# Computed binding of antibody variants to the acyl carrier protein of Pseudoalteromonas

## Target surface and starting design

The binder covers one continuous face of the target, formed by its C-terminal helix and tail together with a loop and the start of the helix that follows it. This face mixes exposed acidic side chains with nonpolar ones. The target is the acyl carrier protein from Pseudoalteromonas, a small protein that carries growing acyl chains during fatty acid synthesis. The sequence used may be one domain of it. All structures and binding outcomes reported here were computed by models; none was measured.

Target sequence: MSVDRGNLTMLFVDTLKINDADLNKSFSESGGNSVLAMKFILRAKKESGLEIPMEWLFNNKPISQLIDDIHDLSL

Starting design, an antibody Fv with heavy and light chains: VH: EVQLVESGGGLVQPGRSLTLSCGASGFTLSDYVMHWVRQAPGKGLEWVSGISRSSGKTGYADSVKGRFIISRDNAKNSLYLHMRSLTAEDTALYYCAKQRRSRSLYGLALDYWGQGTLVTVSS VL: QSVLTQPPSVSAAPGQKVAISCSGSTSNIGVYSVSWYQQFPGTAPKLLLYDTNKRPSGIPDRFSGSKSGTSATLGITGLQTGDEAVYFCSTVGYGFYAVLFGGGTKLTVL

Folding the sequences together gives this model.
């Protein structure tokens, strides 16, 4: 999986089981917990080679901002 | 060959403005996170500012927020630092540096640096 | 004061080894990897190590790195007079695109 915003969005949506793309909420506000964070991180590594620190998912930033930050730094 | 060449440094009086330039060759500058790092004479390295590769998001050290603006011109493959309200504490050699690309967000490395351009702020 | 703490200087004889420490916190080195830069007088810094222990092309294996807890170490074996330089540690800083640097360690080979 290439590292683009669409693929990152799908990864968050699939992990959190959210159907609308309301990405203005944080990972925690969207029902994310440590187990889901680990699942997300492992999938990102397996599917695209991304290594994402777990603390990024718990920094209270909107998911849309996390997607931008990951994309801007990972390529 | 990757090269970064800074220019625009000089002697300026306190309160004045100055614009630094960094010309890049051997790579497309807008594909990378780019940084300005400065070093006061006889002192260590101080990160000044960074700019994202795609969205144009910027970051600044607290010591320069509100006074300095980082920007780039993709057509010229060049990075800029616009400095206003300069003080003696801004006297330093200013380096342009390229961030290494990585799929690991656990690390950050500046793999290419220019030679620096000297800014002296003195009355 | 630098957020990352390094000794101001270290010294050893040619052929010996040294370790240069870099002490941070749980929010920086405790999470993120460390880069090291070598700076000779009058020149720009050069990337020496990245991802804590990886060497760019051209850096000999007598330079090594590690981290444990909130501290990182640059190891240099087989010291040469040409290794006299200032060594800076660096890691991911707080904020958008921020970079932290240690205060630098001057290595004298004598």
């Amino acid at each position: 999986m290439s590292v683009d915003r669409g693929n990152l969005t799908m990864l968050f949506v699939d992990t959190l089981k959210i159907n609308d793309a309301d990405l203005n909420k944080s990972f925690s506000e969207s029902g994310g917990n440590s187990v889901l964070a680990m699942k997300f991180i492992l999938r990102a590594k397996k599917e695209s080679g991304l290594e994402i620190p777990m603390e990024w998912l718990f920094n209270n930033k909107p998911i849309s901002q996390l997607i931008d930050d990951i994309h801007d730094l990972s390529l | 060959e990757v090269q970064l060449v800074e220019s625009g440094g000089g002697l300026v009086q306190p309160g004045r403005s100055l614009t630094l330039s960094c010309g890049a060759s051997g790579f497309t500058l807008s594909d990378y996170v780019m940084h300005w790092v400065r070093q006061a004479p006889g002192k260590g390295l101080e990160w000044v500012s960074g700019i994202s590769r795609s969205s144009g998001k910027t970051g600044y050290a607290d010591s320069v927020k509100g006074r300095f603006i980082i920007s780039r011109d993709n057509a010229k493959n060049s990075l800029y630092l616009h400095m206003r309200s300069l003080t003696a504490e801004d006297t330093a050699l200013y380096y342009c540096a390229k961030q290494r690309r990585s799929r690991s967000l656990y690390g950050l490395a500046l793999d290419y640096w220019g030679q620096g351009t000297l800014v002296t702020v003195s009355s | 004061q630098s957020v990352l703490t390094q000794p101001p200087s270290v010294s050893a004889a040619p052929g010996q080894k040294v370790a240069i420490s870099c002490s941070g916190s749980t929010s920086n080195i405790g999470v993120y990897s460390v880069s090291w830069y070598q700076q000779f007088p009058g020149t720009a810094p050069k990337l020496l190590l990245y991802d804590t222990n990886k060497r760019p092309s051209g850096i000999p294996d007598r330079f090594s790195g590690s981290k444990s807890g909130t501290s990182a170490t640059l190891g240099i074996t087989g010291l040469q007079t040409g290794d006299e330089a200032v060594y800076f540690c660096s890691t991911v800083g707080y904020g958008f695109y921020a970079v932290l640097f240690g205060g630098g360690t001057k290595l004298t080979v004598l």

Binder residues carry the prefix H: (heavy) or L: (light), and target residues carry none. Numbering is sequential along each chain, not an antibody scheme.

In the starting design, CDR-H2 lay along the C-terminal helix: H:S54 and H:S55 hydrogen-bonded to D72, and H:K57 formed salt bridges with D68 and D69. CDR-H3 reached both parts of the face. H:R101 contacted L75, H:R103 and H:S104 lay near G49 and E51, H:L105 packed among P53, W56, I70 and L73, and H:Y106 packed on E51, I52 and P53. From the light chain, L:Y32 hydrogen-bonded to E55 and W56, while L:F96 and L:Y97 packed on D69 and L73. Each variant below was built on the best design so far and compared with it.

## 1. Variant H:G56L

Introducing H:G56L into the binder was predicted to keep its affinity for the target. H:G56, in CDR-H2, made no steady contact with the target, and neither did the leucine that replaced it. A side chain that stays off the surface would be expected to matter little. The starting design remained the best so far.

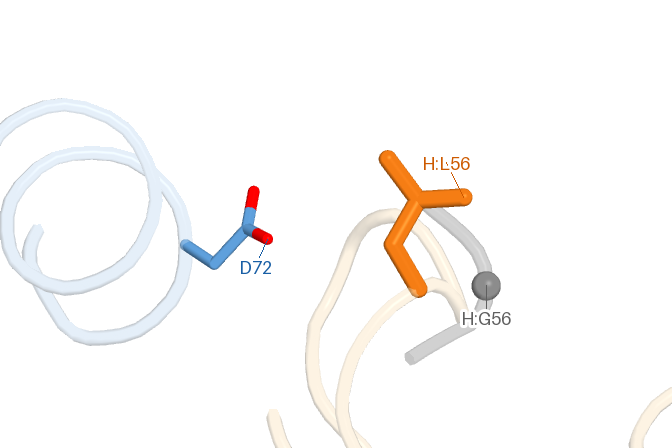
Close-up of H:G56L near target residue D72, with the old side chain in gray, the new one in orange and the target's residues in blue. In every panel, a dashed line is a polar contact in that particular model; the discussion ignores those that don't recur across predictions.

## 2. Variant H:S104N

So here is the deal with the H:S104N variant: it was predicted to bind the target better. H:S104, in CDR-H3, had hydrogen-bonded to E51 and packed on it; the asparagine kept only the packing. Elsewhere L:Y32 gained packing on P53, while H:S52 lost its packing on D72 and H:L105 its packing on P53. These contacts do not explain the gain. H:S104N was carried forward.

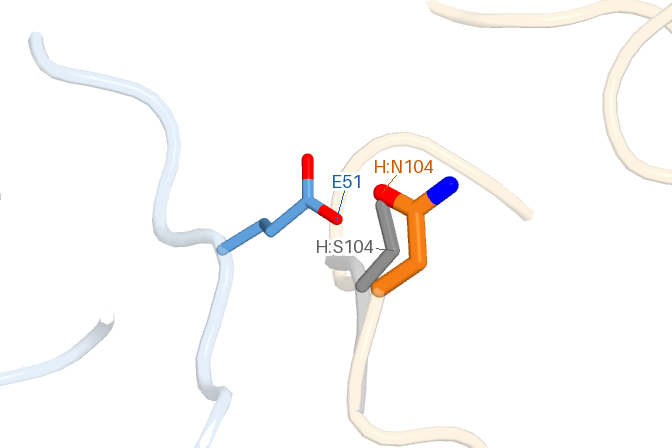
Close-up of H:S104N beside target residue E51.

## 3. Variant H:S55R, H:Y106S and L:Y32S

The combination of H:S55R, H:Y106S and L:Y32S was, by prediction, a large loss for binding. At position 55 in CDR-H2, a hydrogen bond to D72 gave way to a salt bridge with D68, but the new arginine also sat close to the target's R5, which has the same charge. H:S106 kept packing only on P53, and L:S32 lost every steady contact that the tyrosine had made with P53, E55 and W56. The loss of two aromatic side chains probably contributed, though the variant cannot separate the three replacements. None was kept.

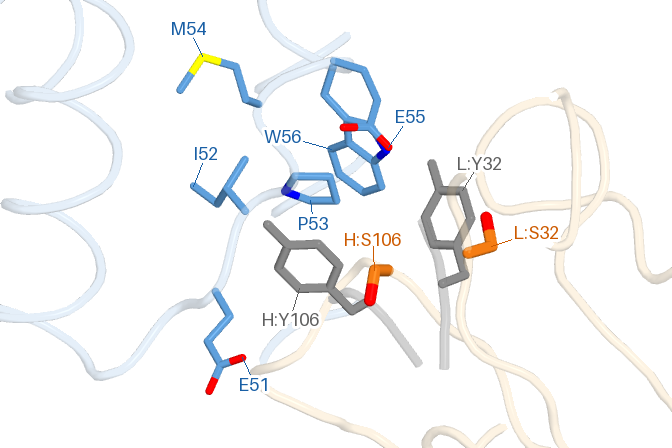
Close-up of H:Y106S and L:Y32S, with target residues E51, I52, P53, M54, E55 and W56.

## 4. Variant H:Y106F and L:F96M

The H:Y106F and L:F96M double mutant was expected to bind the target more avidly than the best design so far. The phenylalanine, in CDR-H3, packed on E51, I52 and P53 just as the tyrosine had. L:M96, in CDR-L3, made only marginal contact with K61, Q65 and D69, where L:F96 had packed on D69. H:R101 lost its hydrogen bond to the backbone of L75, and L:V31 its packing on E55. The tyrosine's hydroxyl had no listed partner on the target, so removing it may have cost little, but the source of the gain remains unresolved between the two replacements. Both were carried forward.

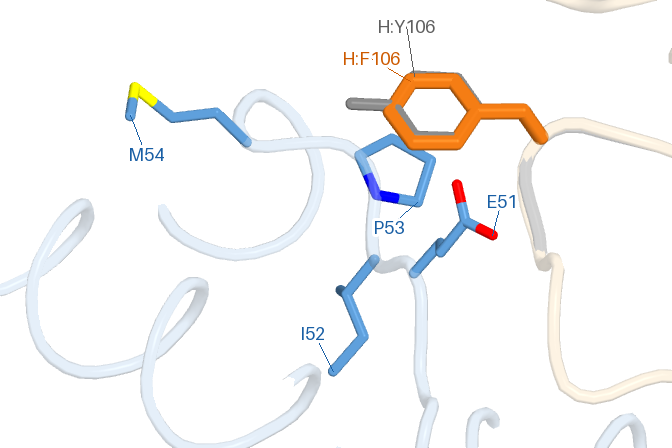
Close-up of H:Y106F, with target residues E51, I52, P53 and M54.

## 5. Variant H:V33F, H:R103K and H:F106Y

The binder with H:V33F, H:R103K and H:F106Y was predicted to be a weaker hit than the best design so far. H:F33, in CDR-H1, packed on L73, which the valine had scarcely met. H:K103 kept the arginine's contacts with S48, G49, L50 and E51, and H:Y106 kept those of the phenylalanine. The listed losses lay elsewhere: H:R53 no longer packed on H71, nor L:Y32 on P53 and E55. That lost light-chain packing may have contributed, but no single replacement can be blamed. The best design so far was unchanged.

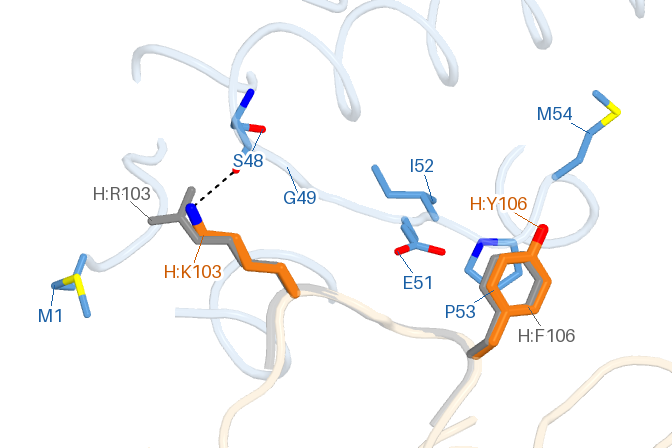
Close-up of H:R103K and H:F106Y, with target residues M1, S48, G49, E51, I52, P53 and M54.

## 6. Variant L:Y97W

Carrying L:Y97W, the binder formed a modelled interaction with the target that matched that of the best design so far. In CDR-L3, the tyrosine's hydrogen bond to D72 was exchanged for tryptophan packing on L73. H:R103 gained packing on V3, while H:R53 lost packing on H71 and H:R101 its hydrogen bond to the backbone of S74. A polar contact traded for a nonpolar one may have roughly balanced out. The replacement was not carried forward.

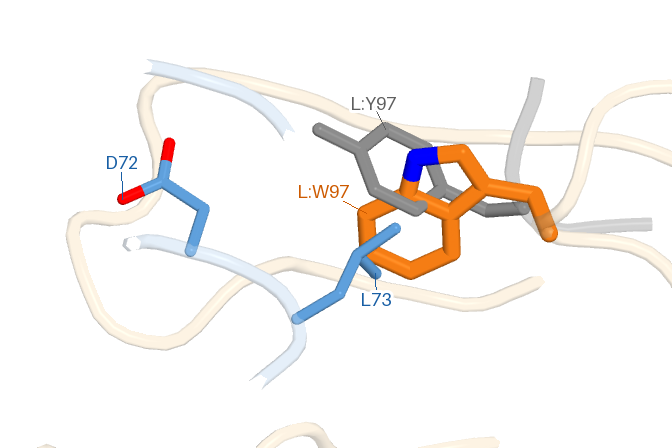
Close-up of L:Y97W, with target residues D72 and L73.

## 7. Variant H:R101L and H:R103Y

Introducing H:R101L and H:R103Y into the binder was predicted to lower its affinity for the target. Both positions are in CDR-H3. H:R101 had hydrogen-bonded to the backbone of S74; the leucine only packed, on L73 and L75. H:R103 had hydrogen-bonded to the backbone of S48; the tyrosine lost that bond, though it kept the backbone pairing with E51 and packed on V3, G49 and L75. New contacts from H:R53, H:S102 and L:Y97 evidently did not compensate. The loss of two polar side-chain contacts is a plausible cause, with the shares unknown. Neither replacement was kept.

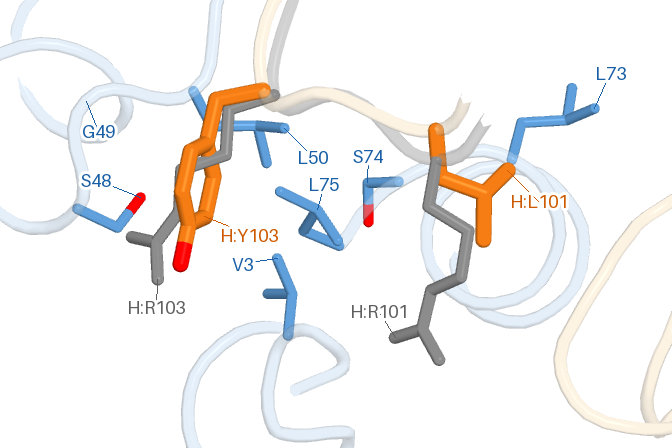
Close-up of H:R103Y and H:R101L, with target residues V3, S48, G49, L50, L73, S74 and L75.

## 8. Variant H:R53Y, H:S102Y and L:Y97W

So here is the deal with the H:R53Y, H:S102Y and L:Y97W variant: it was predicted to bind the target far worse. H:R53, in CDR-H2, had hydrogen-bonded to H71 and to the backbones of H71 and D72; the tyrosine only packed on those residues. H:S102, in CDR-H3, lost its backbone pairing with L73, and the larger tyrosine made only marginal contacts. L:Y97W alone had been neutral on this same design, so the loss probably came mainly from the heavy chain, where the arginine's polar contacts were not replaced. The best design so far stood.

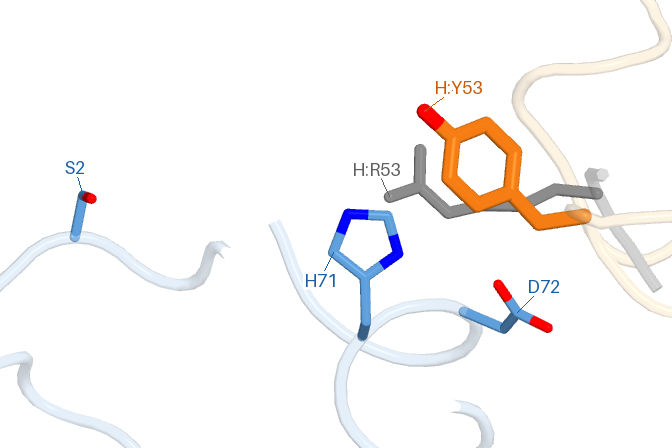
Close-up of H:R53Y, with target residues S2, H71 and D72.

## 9. Variant H:R53A and H:S102R

The pairing of H:R53A with H:S102R was, by prediction, a loss for binding. The alanine gave up the arginine's hydrogen bonds to H71 and D72 and made only slight contact with D72 and L75. H:R102 lost the serine's backbone pairing with L73. H:R101 also lost its hydrogen bond to the backbone of S74. Alanine is too small and nonpolar to replace arginine's contacts, which may account for part of the loss; the share due to H:S102R is unknown. Neither replacement was kept.

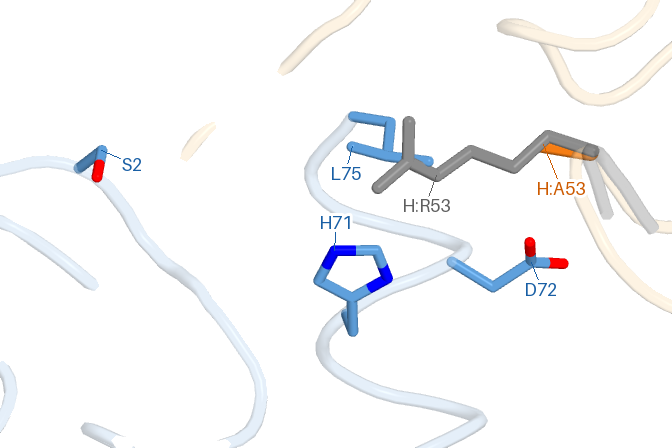
Close-up of H:R53A, with target residues S2, H71, D72 and L75.

## 10. Variant H:S102P

The H:S102P mutant was expected to bind the target less avidly than the best design so far. The backbone pairing at this CDR-H3 position moved from L73 to L75, and H:R103 lost its packing on L50. The contacts suggest a shifted loop but do not fully explain the loss. Serine stayed at position 102.

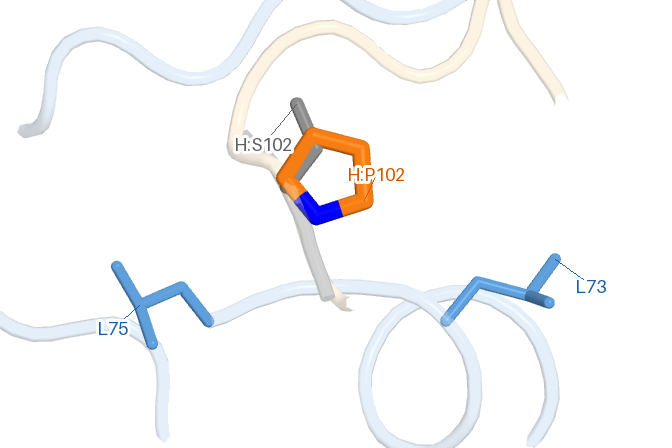
Close-up of H:S102P, with target residues L73 and L75.

## 11. Variant H:R101N and H:F106Y

The binder with H:R101N and H:F106Y was predicted to be a weaker hit than the best design so far. H:N101 packed on L75 but lost the arginine's hydrogen bond to the backbone of S74. H:Y106 packed on E51, I52 and P53, as the phenylalanine had. L:Y97 exchanged its hydrogen bond to D72 for packing on L73. Asparagine is shorter than arginine and uncharged, which may have weakened the contact with the target's tail, though the tyrosine's share is not isolated. Neither replacement was kept.

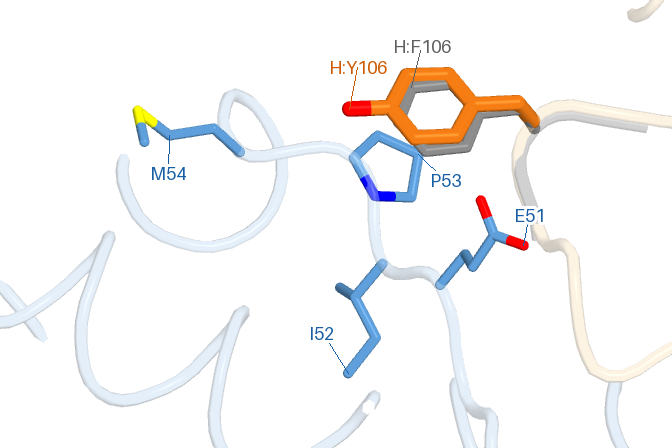
Close-up of H:F106Y, with target residues E51, I52, P53 and M54.

## 12. Variant H:N104Q and H:F106P

Carrying H:N104Q and H:F106P, the binder formed a modelled interaction with the target that was far weaker than that of the best design so far. Before the change, H:N104 packed on E51, and H:F106 on E51, I52 and P53. The variant's placement on the target was too uncertain for its new contacts to be read. Proline lacks the aromatic ring that had packed there, a possible factor, but the two replacements were not separated. Neither was kept.

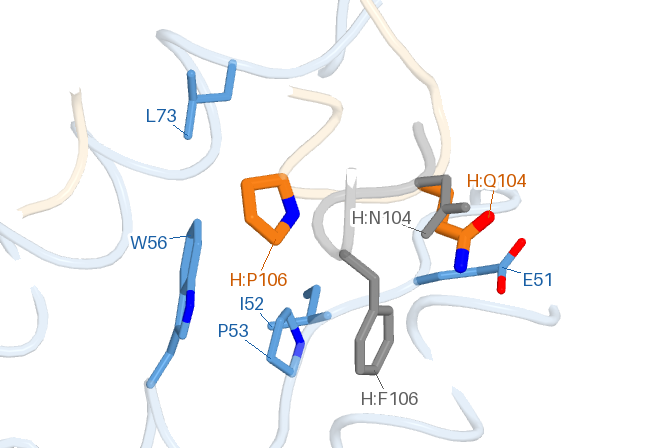
Close-up of H:F106P and H:N104Q, with the variant laid onto the earlier design's pose and target residues E51, I52, P53, W56 and L73.

## 13. Variant H:Y32H, H:R101G and H:F106K

Introducing H:Y32H, H:R101G and H:F106K into the binder was predicted to lower its affinity for the target. H:Y32, in CDR-H1, had made no steady contact, and the histidine only grazed L75. H:G101 lost the arginine's hydrogen bond to the backbone of S74 and nearly all its packing. H:K106 still packed on I52 and P53, but not on E51, and L:Y32 lost its contacts with E55. Glycine has no side chain to take over the arginine's role, a likely but unisolated contributor. The best design so far was retained.

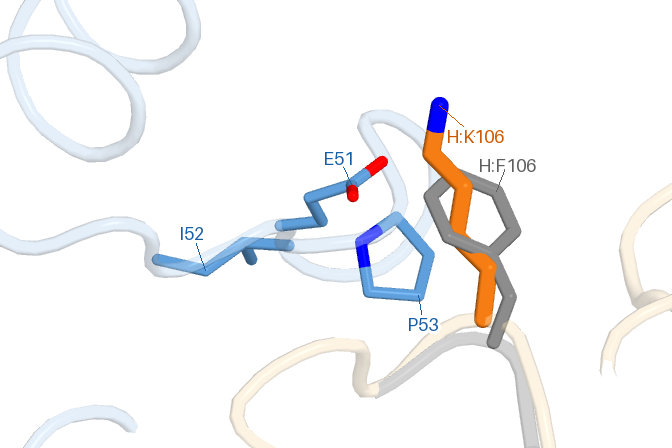
Close-up of H:F106K, with target residues E51, I52 and P53.

## 14. Variant H:F106L

So here is the deal with the H:F106L variant: it was predicted to bind the target worse. The phenylalanine had packed on E51, I52 and P53; the leucine packed only on P53. L:Y97 gained packing on L73. As a lone replacement, this points to the position itself: leucine is nonpolar too, but smaller and without an aromatic ring, which probably explains the reduced coverage. Phenylalanine was retained.

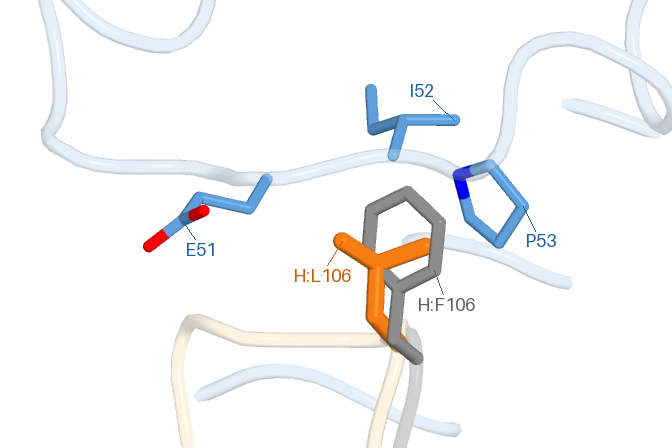
Close-up of H:F106L, with target residues E51, I52 and P53.

## 15. Variant H:Y32H, H:G56L and L:Y97I

The set H:Y32H, H:G56L and L:Y97I was, by prediction, a gain for binding. Positions 32 and 56 of the heavy chain made no steady contact before or after. L:I97 replaced the tyrosine's hydrogen bond to D72 with packing on L73. H:V33 also packed on L73, H:S52 hydrogen-bonded to D72, and H:R53 formed a backbone pairing with D72; in exchange, H:R101 lost its hydrogen bond to the backbone of S74. Isoleucine, being nonpolar, suits L73, but the gain cannot be assigned to it alone. All three replacements were carried forward.

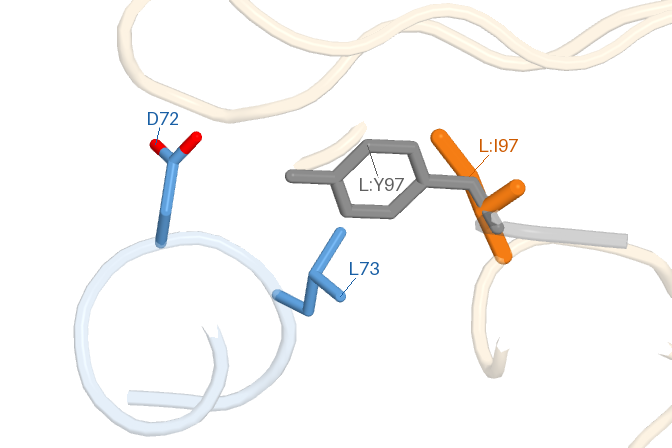
Close-up of L:Y97I, with target residues D72 and L73.

## 16. Variant H:K57V

The H:K57V mutant was expected to bind the target far less avidly than the best design so far. H:K57, in CDR-H2, had formed a salt bridge with D69 and packed on L73; the valine made only marginal contact with D69 and D72. Backbone hydrogen bonds from H:R53 to D72 and from H:S102 to S74 were also lost. Valine carries no charge to pair with D69, the likeliest reason for the loss. Lysine was retained.

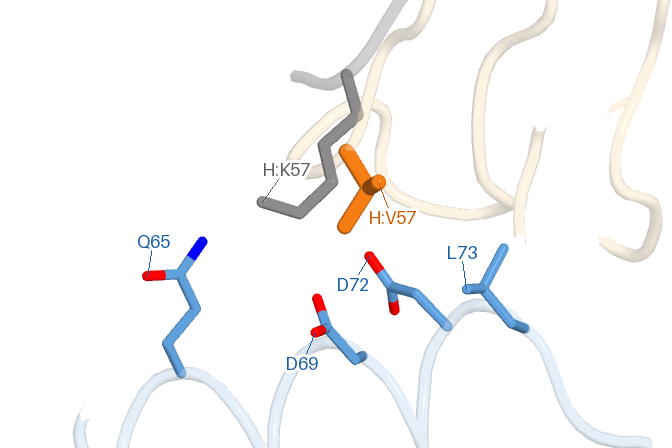
Close-up of H:K57V, with target residues Q65, D69, D72 and L73.

## 17. Variant H:F106E

The binder with H:F106E was predicted to be a far weaker hit than the best design so far. The glutamate kept packing on P53 but lost the phenylalanine's packing on E51 and I52. H:L105 also lost packing on I52, and L:Y32 its hydrogen bond to E55. The new negative charge lay close to that of E51, so repulsion probably added to the lost packing. Phenylalanine was retained.

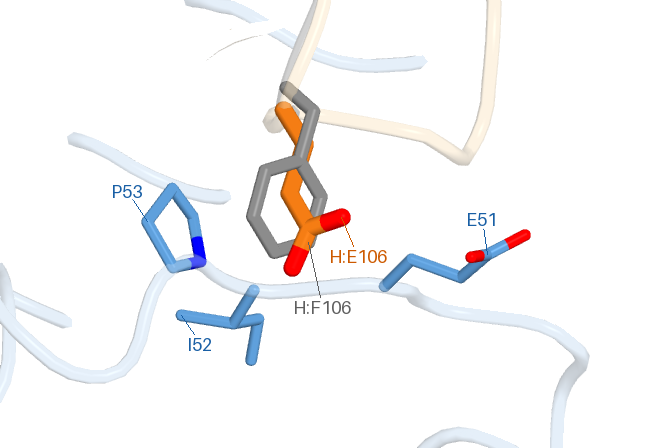
Close-up of H:F106E, with target residues E51, I52 and P53.

## 18. Variant H:K57V, L:P56A and L:V92G

Carrying H:K57V, L:P56A and L:V92G, the binder formed a modelled interaction with the target that was weaker than that of the best design so far. H:V57 packed on D69 and L73 but could not restore the lysine's salt bridge with D69. The light-chain positions, in CDR-L2 and CDR-L3, made no steady contact before or after. H:Q99 and H:R101 lost hydrogen bonds to the backbones of L73 and L75, while H:R53 gained them to those of D72 and S74. The missing charge again offers a likely reason, although the light-chain replacements were not tested alone. None of the three was kept.

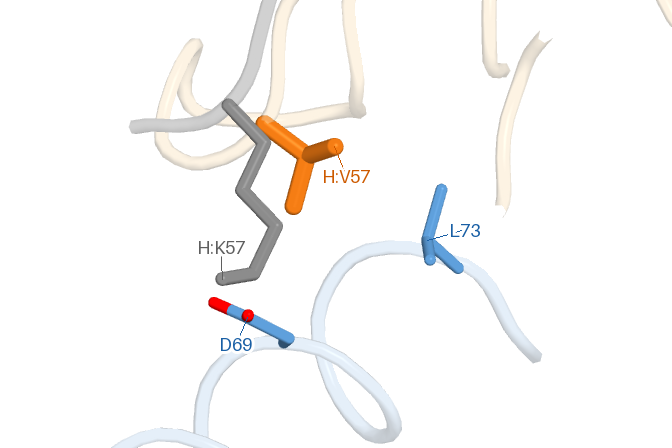
Close-up of H:K57V, with the old binder laid onto the new pose and target residues D69 and L73.

## Final design

The best design overall was the one reached with variant 15. It differs from the start by H:Y32H, H:G56L, H:S104N, H:Y106F, L:F96M and L:Y97I, and its predicted binding is far better than that of the starting design.

Final design, heavy and light chains: VH: EVQLVESGGGLVQPGRSLTLSCGASGFTLSDHVMHWVRQAPGKGLEWVSGISRSSLKTGYADSVKGRFIISRDNAKNSLYLHMRSLTAEDTALYYCAKQRRSRNLFGLALDYWGQGTLVTVSS VL: QSVLTQPPSVSAAPGQKVAISCSGSTSNIGVYSVSWYQQFPGTAPKLLLYDTNKRPSGIPDRFSGSKSGTSATLGITGLQTGDEAVYFCSTVGYGMIAVLFGGGTKLTVL

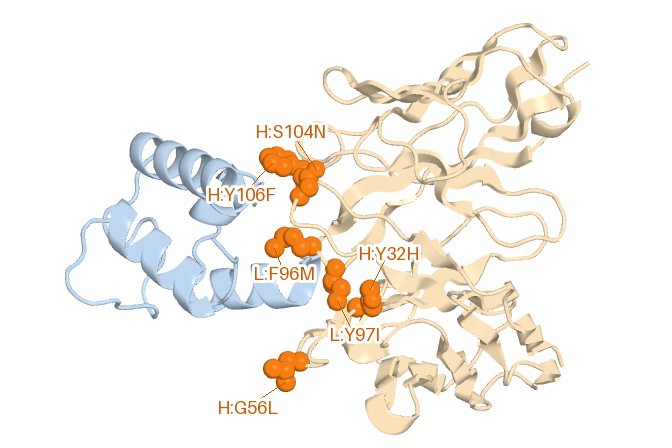
The whole final complex, with the target in pale blue, the binder in pale orange and the side chains that differ from the start shown as orange spheres.

## What this target wants from a binder

The predictions favor a binder that meets the acidic helix with positive charge and the nonpolar loop with an aromatic side chain. At H:57, lysine pairs with D69, and valine was predicted to be worse both times it was tried. At H:106, phenylalanine covers E51, I52 and P53. Leucine and glutamate each lost out alone, so the predictions advise against a smaller side chain or a negative charge beside E51. Tyrosine made the same contacts, but its cost relative to phenylalanine was never isolated.

Arginine is favored at H:53 and H:101, where it hydrogen-bonds to the C-terminal stretch. Every substitute tried there accompanied a loss, always alongside other replacements. The evidence for arginine at H:103 and tyrosine at L:32 is similarly shared. Serine at H:102 is better supported, since proline alone was predicted to be worse. At H:104, asparagine was favored over serine for reasons the contacts do not show.

L:97 appears more tolerant: tryptophan matched tyrosine, and isoleucine arrived with a gain it shares with two other replacements. H:56 lies off the surface, and leucine there was neutral when tested alone.